Designing a minibinder against a Streptomyces acyl carrier protein

Exposed hydrophobic side chains surrounded by charges pose an awkward chemical problem: a partner that covers them also strips water from their polar neighbours, and must make up that cost. The target here, an acyl carrier protein from Streptomyces, presents such a site on a mostly helical surface. The binder is a helical miniprotein of 68 residues.

Target sequence: MTTATNAERRTQIKGIICDILEIEPSDMTGTSRFKEDHEADSMGAIEILSTLERTYGIDLDQSVLPRLVHLDAVVAVVDQAVADK

Starting binder sequence: SKLFSEVFQFLRIVVRYKRGISKDISLEDLEEELKELFELAKNDPDDNDWIQEMLNDAEKYLERLKNR

Co-folded model of the target and the binder:
Amino acid sequence: MTTATNAERRTQIKGIICDILEIEPSDMTGTSRFKEDHEADSMGAIEILSTLERTYGIDLDQSVLPRLVHLDAVVAVVDQAVADK
Amino acid sequence: SKLFSEVFQFLRIVVRYKRGISKDISLEDLEEELKELFELAKNDPDDNDWIQEMLNDAEKYLERLKNR
């Protein structure tokens, strides 16, 4: 079974986050923080979580929410959840 | 934490309301639930910074709607 590359998944996740938070993709790095650097709030974080669940067919427990702080953390969470399927 | 779960689910409802998906619930219902959750957070020994942050963000959003 062929899986998407890490780069393809990262790009897709970045697009999802930027669309929800209304951020220009060029302004977001792997470590720029959604709340501190991009003025995101908890409602945006929950929408991201829900969209990732639908997009990848994964179950993200509410305990994951504090970990959704920047792109690299979200990618790690999604990669792990996909691997656990 | 049971309170964290309740607040998390409440915010999911607020997000659905924001997006126009949930038409069965009124702004007044959301405001009443928010007040109850703030009260529970004051009396719960589980001091979770995320609970307070989630409640504050929901409050800010609902206040903007009320003032339109």
């Amino acid at each position: 079974m062929t899986t998407a590359t890490n780069a393809e998944r990262r790009t897709q996740i970045k697009g999802i986050i930027c669309d929800i938070l209304e951020i220009e993709p060029s302004d977001m790095t792997g470590t720029s923080r959604f709340k501190e650097d991009h003025e995101a709030d908890s409602m945006g974080a929950i929408e991201i979580l829900s969209t990732l669940e639908r997009t990848y067919g994964i179950d993200l427990d509410q305990s994951v929410l504090p970990r959704l702080v920047h792109l690299d953390a979200v990618v790690a969470v999604v990669d792990q959840a996909v691997a656990d399927k | 934490s049971k309170l964290f779960s309740e607040v998390f689910q409440f915010l999911r409802i607020v997000v659905r309301y924001k997006r126009g998906i949930s038409k069965d619930i009124s702004l007044e219902d959301l405001e009443e639930e928010l007040k109850e959750l703030f009260e529970l957070a004051k009396n719960d020994p589980d001091d979770n910074d995320w609970i307070q942050e989630m409640l504050n963000d929901a409050e800010k959003y609902l206040e903007r709607l009320k003032n339109r």

All structures and changes in binding described here are computed, not measured. Each round mutates the parent sequence, meaning the best design so far, and mutations always refer to the binder. At the start, the binder meets the target with helices 1 and 3.

In round 1, with K18R, R19F, M54F and D57V applied, binding is predicted to be greatly reduced. The variant cannot be placed reliably on the target, so only the old contacts offer clues. Binder Arg19 forms a salt bridge with target Glu47, and binder Asp57 hydrogen-bonds to both the backbone and side chain of target Ser42. Phenylalanine and valine can do neither job, though any of the four mutations could contribute.

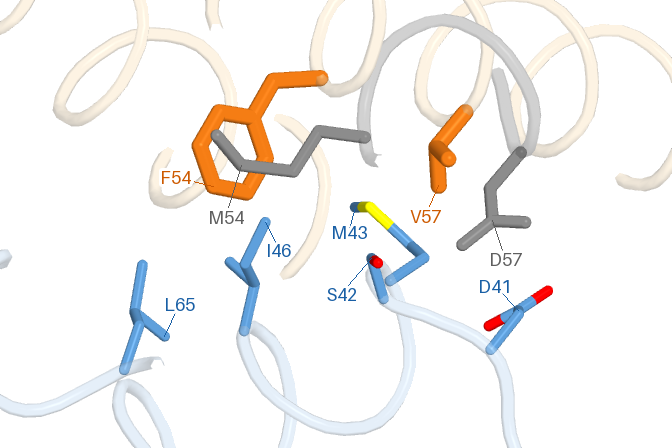
D57V and M54F near target Asp41, Ser42 and Ile46, with old side chains in gray, new ones in orange and target residues in blue. Dashes in these pictures mark polar contacts in a single prediction; the text counts only contacts that most of the models share.

The S5A, R12E and K18M changes of round 2 seem to hurt predicted binding. Binder Ala5 gives up a hydrogen bond to target Gln62, and binder Met18 only grazes target Met43. R12E removes a salt bridge to target Glu53 and brings another acid to an acidic surface, a plausible penalty. The starting design remains the parent.

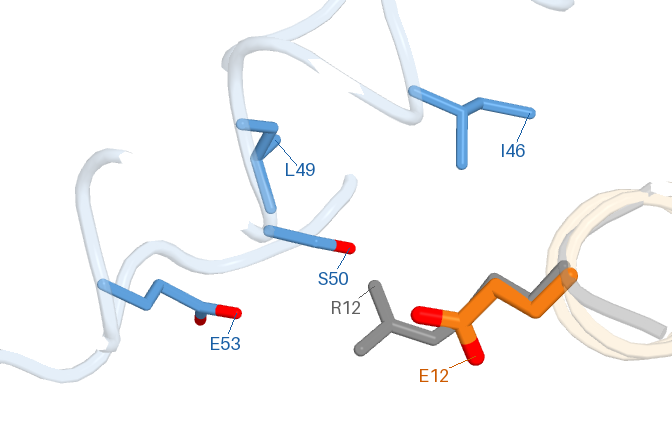
R12E with target Ile46, Leu49, Ser50 and Glu53.

Judged against the parent sequence, round 3's R16A, R19D and K60R variant has a far firmer predicted hold. The old binder Arg19 pairs with target Glu47 but also lies near the positive target Arg54. Aspartate turns that likely repulsion into a salt bridge. On helix 3, binder Arg60 reaches target Asp41, where lysine makes no lasting contact, and binder Tyr61 gains a hydrogen bond to target Glu47. Binder position 16 stays off the interface, so better charge matching is the likely explanation. All three mutations carry forward.

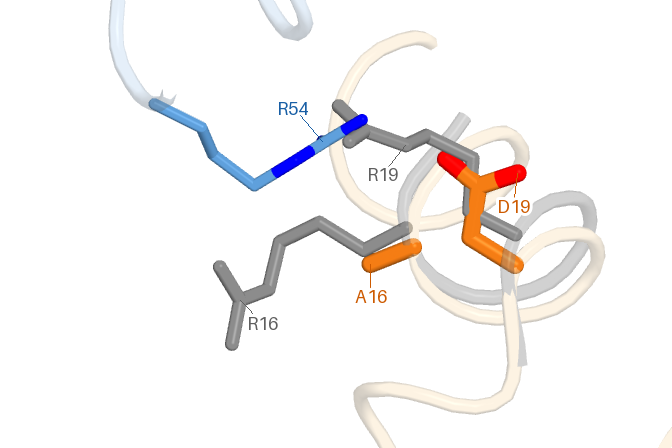
R19D and R16A with target Arg54, the old binder overlaid on the new pose.

Round 4's L11Q and R12K are computed to be affinity-enhancing. Binder Gln11 rests against target Met43 and Ile46 as leucine does, while its amide adds a hydrogen bond to target Ser42. Binder Lys12 preserves the salt bridge to target Glu53. The new bond may help, but this pair cannot show that it is the cause or that it is needed. Both mutations join the parent sequence.

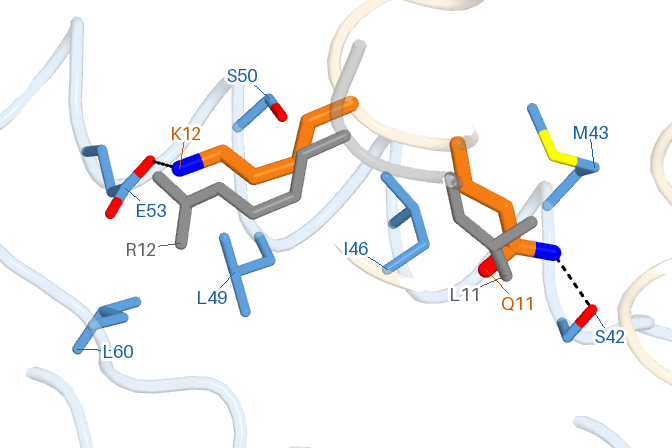
L11Q and R12K with target Ser42, Met43, Ile46 and Glu53.

With F8L, Q11M, A58S and R64A applied in round 5, binding is expected to fall sharply. Binder Phe8 nestles among target Ile46, Leu49, Gln62 and Leu65, and the smaller leucine no longer reaches Leu49. Binder Met11 keeps glutamine's neighbours without the hydrogen bond, while the other two positions make little or no contact. Poorer filling of the hydrophobic patch is a reasonable suspect.

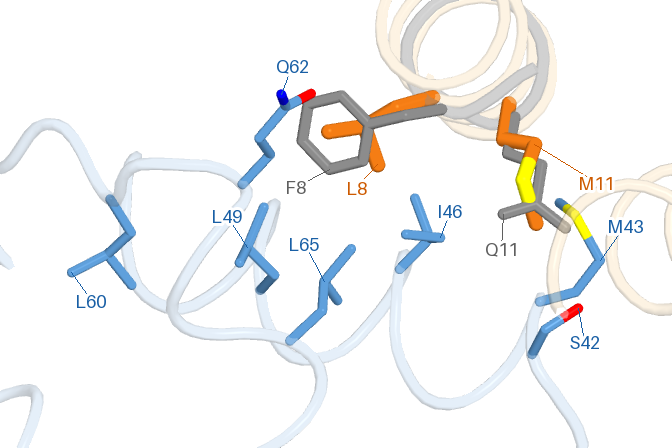
F8L and Q11M with target Ser42, Ile46, Leu49 and Leu65.

In round 6, Q11M and D19F appear to hurt modelled binding badly. Binder Asp19, although near the like charge of target Glu47, bridges to target Arg54. Phenylalanine trades that bridge for a glancing touch on Glu47. The hydrogen bonds from binder Gln11 and Tyr61 also disappear. Because Q11M again has company, its own share is unclear.

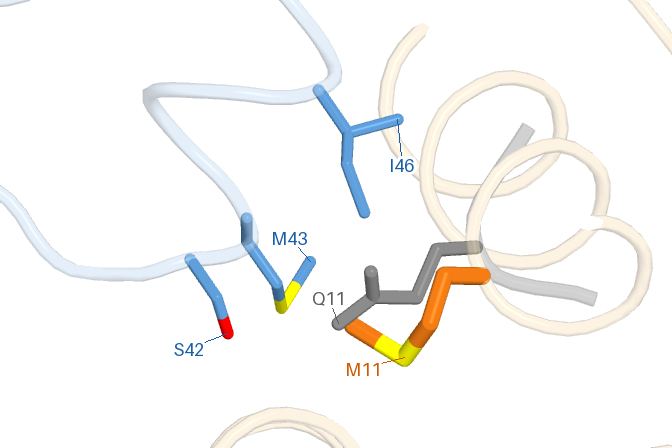
Q11M with target Ser42, Met43 and Ile46.

Next to the parent sequence, the F4N, F8T, D57N and R64K variant of round 7 has a looser predicted grip. Binder Asn4 loses touch with target Gln62, and binder Thr8 touches only that residue, leaving the hydrophobic patch. Binder Asn57 removes a like charge beside target Asp41 but loses the backbone hydrogen bond to target Ser42. Any electrostatic relief is apparently outweighed.

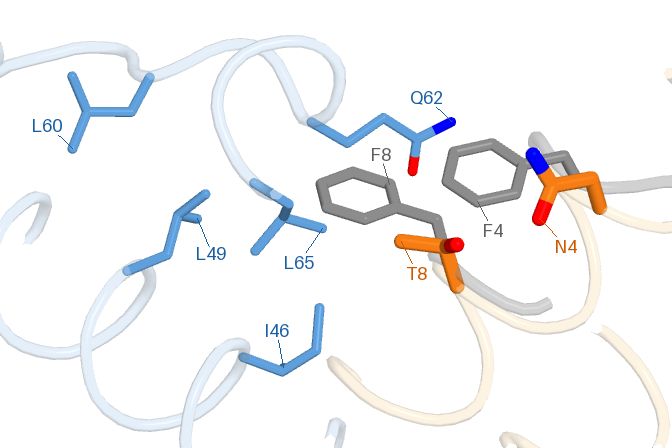
F8T and F4N with target Ile46, Leu49, Gln62 and Leu65.

For F8Q, M54F, A58V and R60N in round 8, the prediction is strongly affinity-reducing. Binder Gln8 merely brushes target Gln62, and binder Asn60 drops the salt bridge to target Asp41. The binder shifts, losing hydrogen bonds from its Ser5 and Gln11. Its new Phe54 does settle against target Ser42 and Ile46, but that seems to be poor compensation.

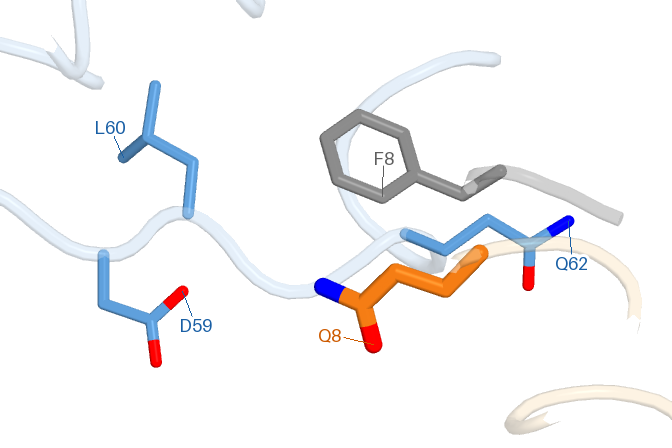
F8Q with target Asp59, Leu60 and Gln62, the old binder overlaid on the new pose.

With round 9's K12I, D57F, R60M and Y61F in place, predicted binding is much reduced. In that order, the mutations remove the salt bridge to target Glu53, the hydrogen bonds to target Ser42, the salt bridge to target Asp41 and the hydrogen bond to target Glu47. Binder Ile12, Phe57 and Phe61 still touch the target, which suggests that greasy contact cannot stand in for this set of polar partners.

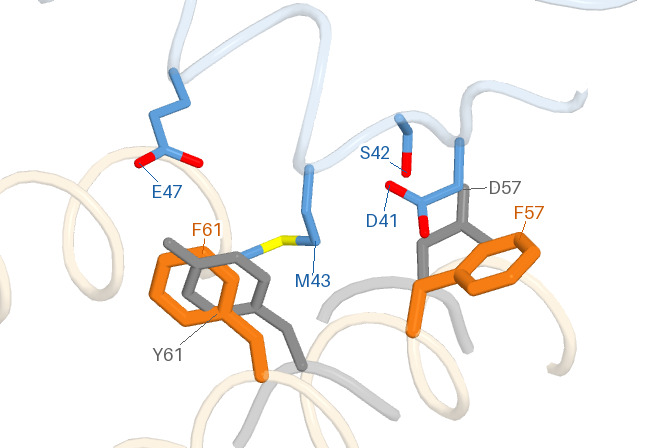
D57F and Y61F with target Asp41, Ser42, Met43 and Glu47.

The K2P, F38R, W50M and A58T changes of round 10 seem to help computed binding. Binder Thr58 on helix 3 leans on target Met43, which the smaller alanine scarcely reaches. The other three positions have no persistent target contact before or after. The added packing is the visible gain, but effects on the binder's own fold could also matter. All four mutations enter the parent sequence.

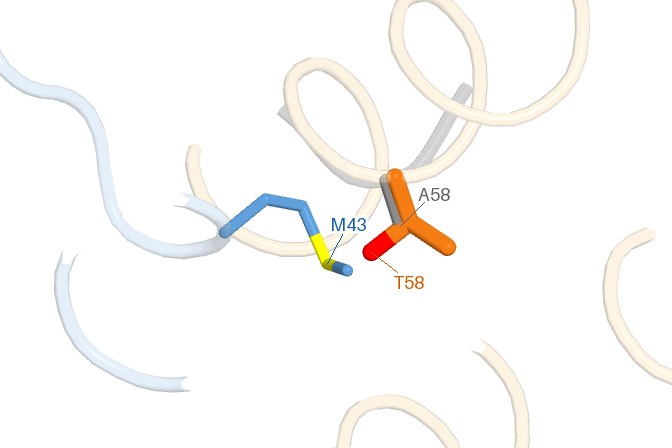
A58T with target Met43.

Judged against this new parent, the Q11Y and I21Q variant of round 11 has a far looser predicted hold. No dependable bound arrangement emerges. In the parent, binder Gln11 fits against target Ser42, Met43 and Ile46, and binder Ile21, in a loop, lies against target Arg54. Tyrosine may be too bulky for the first site, and glutamine may suit the second poorly.

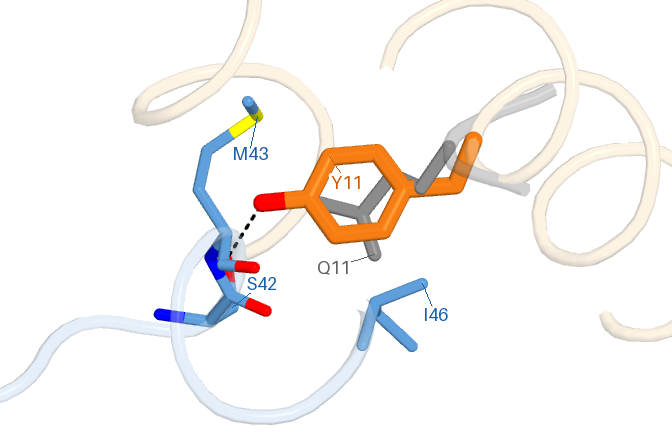
Q11Y with target Ser42, Met43 and Ile46.

Round 12's D19P, I21L, L37A and D44S are modelled as affinity-reducing. Target Arg54 loses both its salt bridge with binder Asp19 and its contact with binder Ile21. Proline, lacking a backbone amide hydrogen, may also disturb the end of helix 1. Binder positions 37 and 44 stay clear of the target.

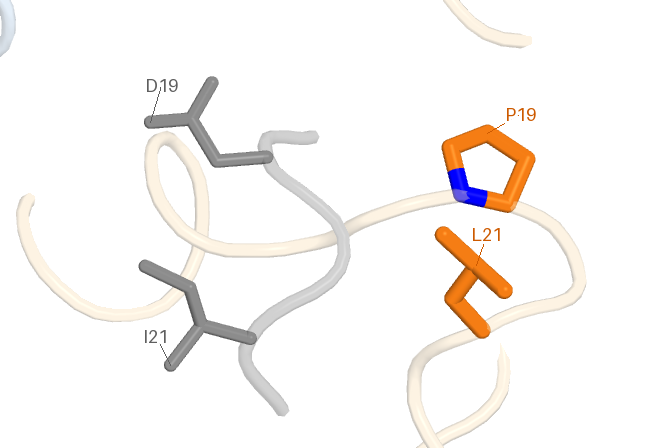
D19P and I21L, the old binder overlaid on the new pose, with no target residue near enough to draw.

With F8R, Q11E, V15A and K18E applied in round 13, binding is predicted to drop steeply. The variant's placement is too uncertain to read contacts from. The mutations put a charge where binder Phe8 meets the hydrophobic patch, shorten binder Val15 beside target Ile46, and reverse the charge of binder Lys18, which pairs with target Glu47 in the parent. Any of these could be costly, as could the new acid at binder position 11.

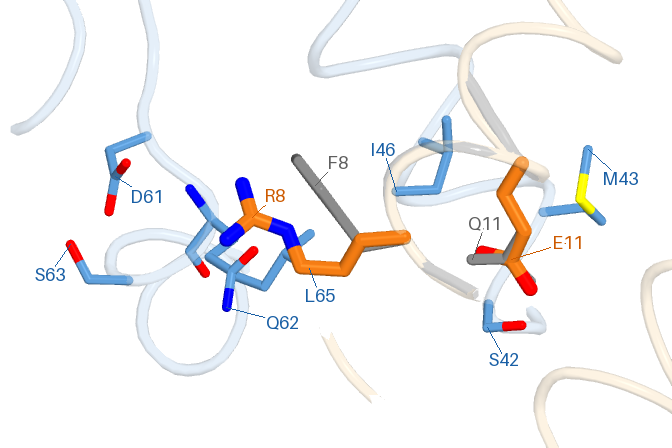
F8R and Q11E with target Ser42, Ile46, Gln62 and Leu65, the variant overlaid on the parent's pose.

In round 14, Q11L, K12R, M50W and R60K seem to hurt predicted binding severely. All four restore starting residues. Binder Arg12 adds a hydrogen bond to the backbone of target Leu60, and binder Trp50 meets target Leu65 and Pro66. However, binder Leu11 cannot hydrogen-bond to target Ser42, and binder Lys60 fails to engage target Asp41. Keeping a charge need not keep a salt bridge, perhaps because arginine offers a longer reach and a broader head than lysine.

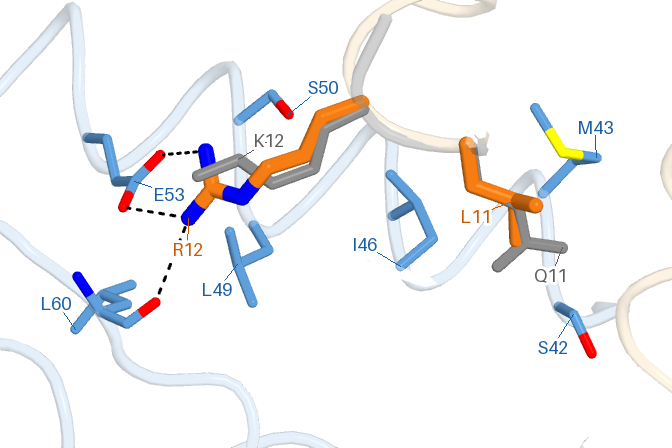
K12R and Q11L with target Ser42, Ile46, Glu53 and Leu60.

Compared with the parent sequence, round 15's F8Y and V15Y variant is expected to hold more loosely. Binder Tyr8 keeps an aromatic ring but loses target Leu49, possibly because its hydroxyl suits that nonpolar spot poorly. Binder Tyr15 gives up valine's contact with target Ile46, instead touching target Ser50 and hydrogen-bonding to target Thr51. A new hydrogen bond does not guarantee a net gain.

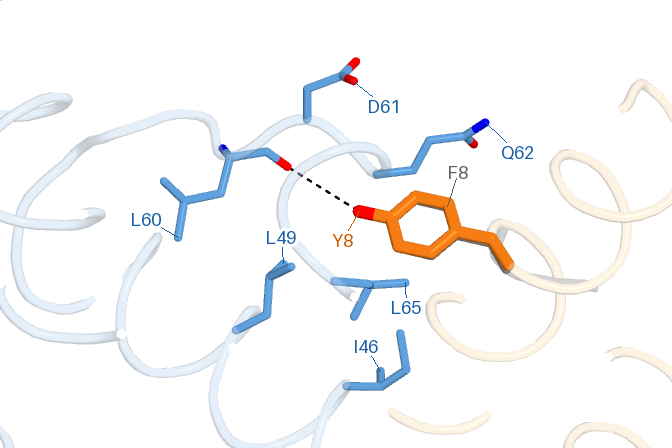
F8Y with target Ile46, Leu49, Gln62 and Leu65.

The computed verdict on V15A and D19P in round 16 is affinity-reducing. Binder Ala15 only skims target Ile46 and Glu47, against which valine sits snugly, and binder Pro19 again forfeits the bridge to target Arg54. Target Glu47 also loses its polar links to binder Lys18 and Tyr61, so the effects extend beyond the mutated positions.

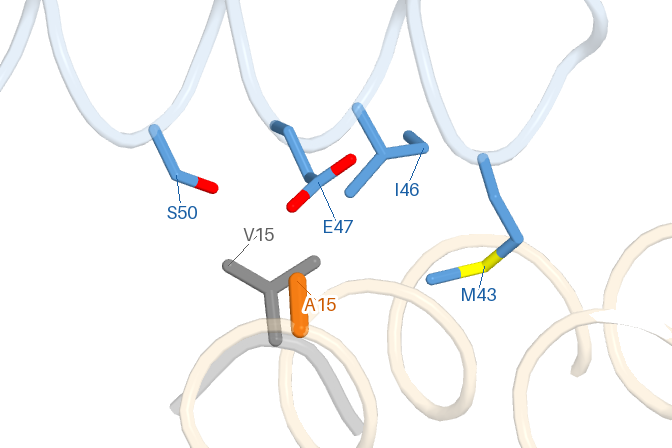
V15A with target Met43, Ile46, Glu47 and Ser50.

With Q11M, I21L and D47N applied in round 17, predicted binding is roughly maintained, and the parent sequence stays. Binder Met11 lies against target Ser42, Met43 and Ile46, binder Leu21 still meets target Arg54, and binder position 47 remains off the interface. The hydrogen bond from binder Gln11 therefore looks dispensable here. This also points suspicion toward the companions of Q11M in rounds 5 and 6, and those of I21L in round 12.

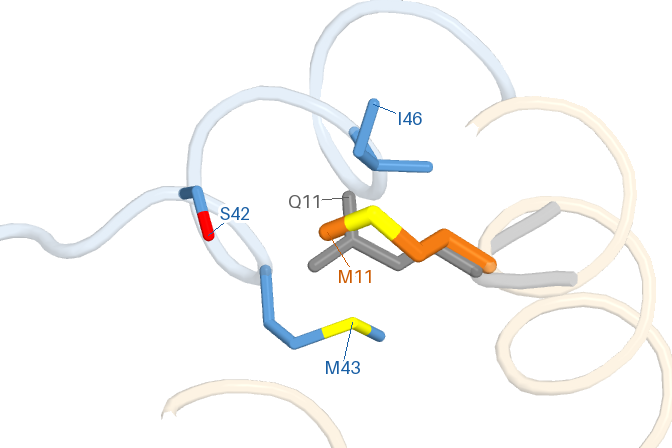
Q11M with target Ser42, Met43 and Ile46.

The best design overall comes from round 10. It carries K2P, L11Q, R12K, R16A, R19D, F38R, W50M, A58T and K60R, and is predicted to bind far better than the start, through a confidently modelled interface.

Final binder sequence: SPLFSEVFQFQKIVVAYKDGISKDISLEDLEEELKELRELAKNDPDDNDMIQEMLNDTERYLERLKNR

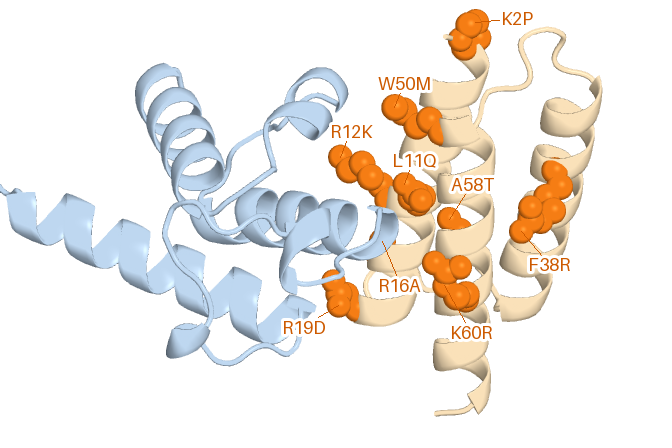
The final complex, with the target in pale blue, the binder in pale orange and side chains that differ from the start as orange spheres.

The predictions favor a closely fitted hydrophobic centre, although mutations always come in groups, so each positional preference is an inference. Binder Phe8 covers target Ile46, Leu49 and Leu65, and every variant that replaces it fares worse. Binder Phe4, Val14, Val15 and Thr58 extend the packing from target Leu65 across to Met43. Binder position 11 appears to suit a flexible side chain such as glutamine or methionine, whereas variants with tyrosine or glutamate there do badly.

Around that centre, the predictions favor polar partners matched residue by residue. Binder Lys12, Lys18 and Arg60 meet target Glu53, Glu47 and Asp41, respectively, while binder Asp19 and Glu53 answer target Arg54 and Lys35. Binder Ser5, Asp57 and Tyr61 supply hydrogen bonds to target Gln62, Ser42 and Glu47. The changes to avoid are shrinking the central phenylalanine or making it polar, replacing the polar rim with hydrophobic groups, and assuming that an acidic target wants positive charge everywhere, even beside its own Arg54.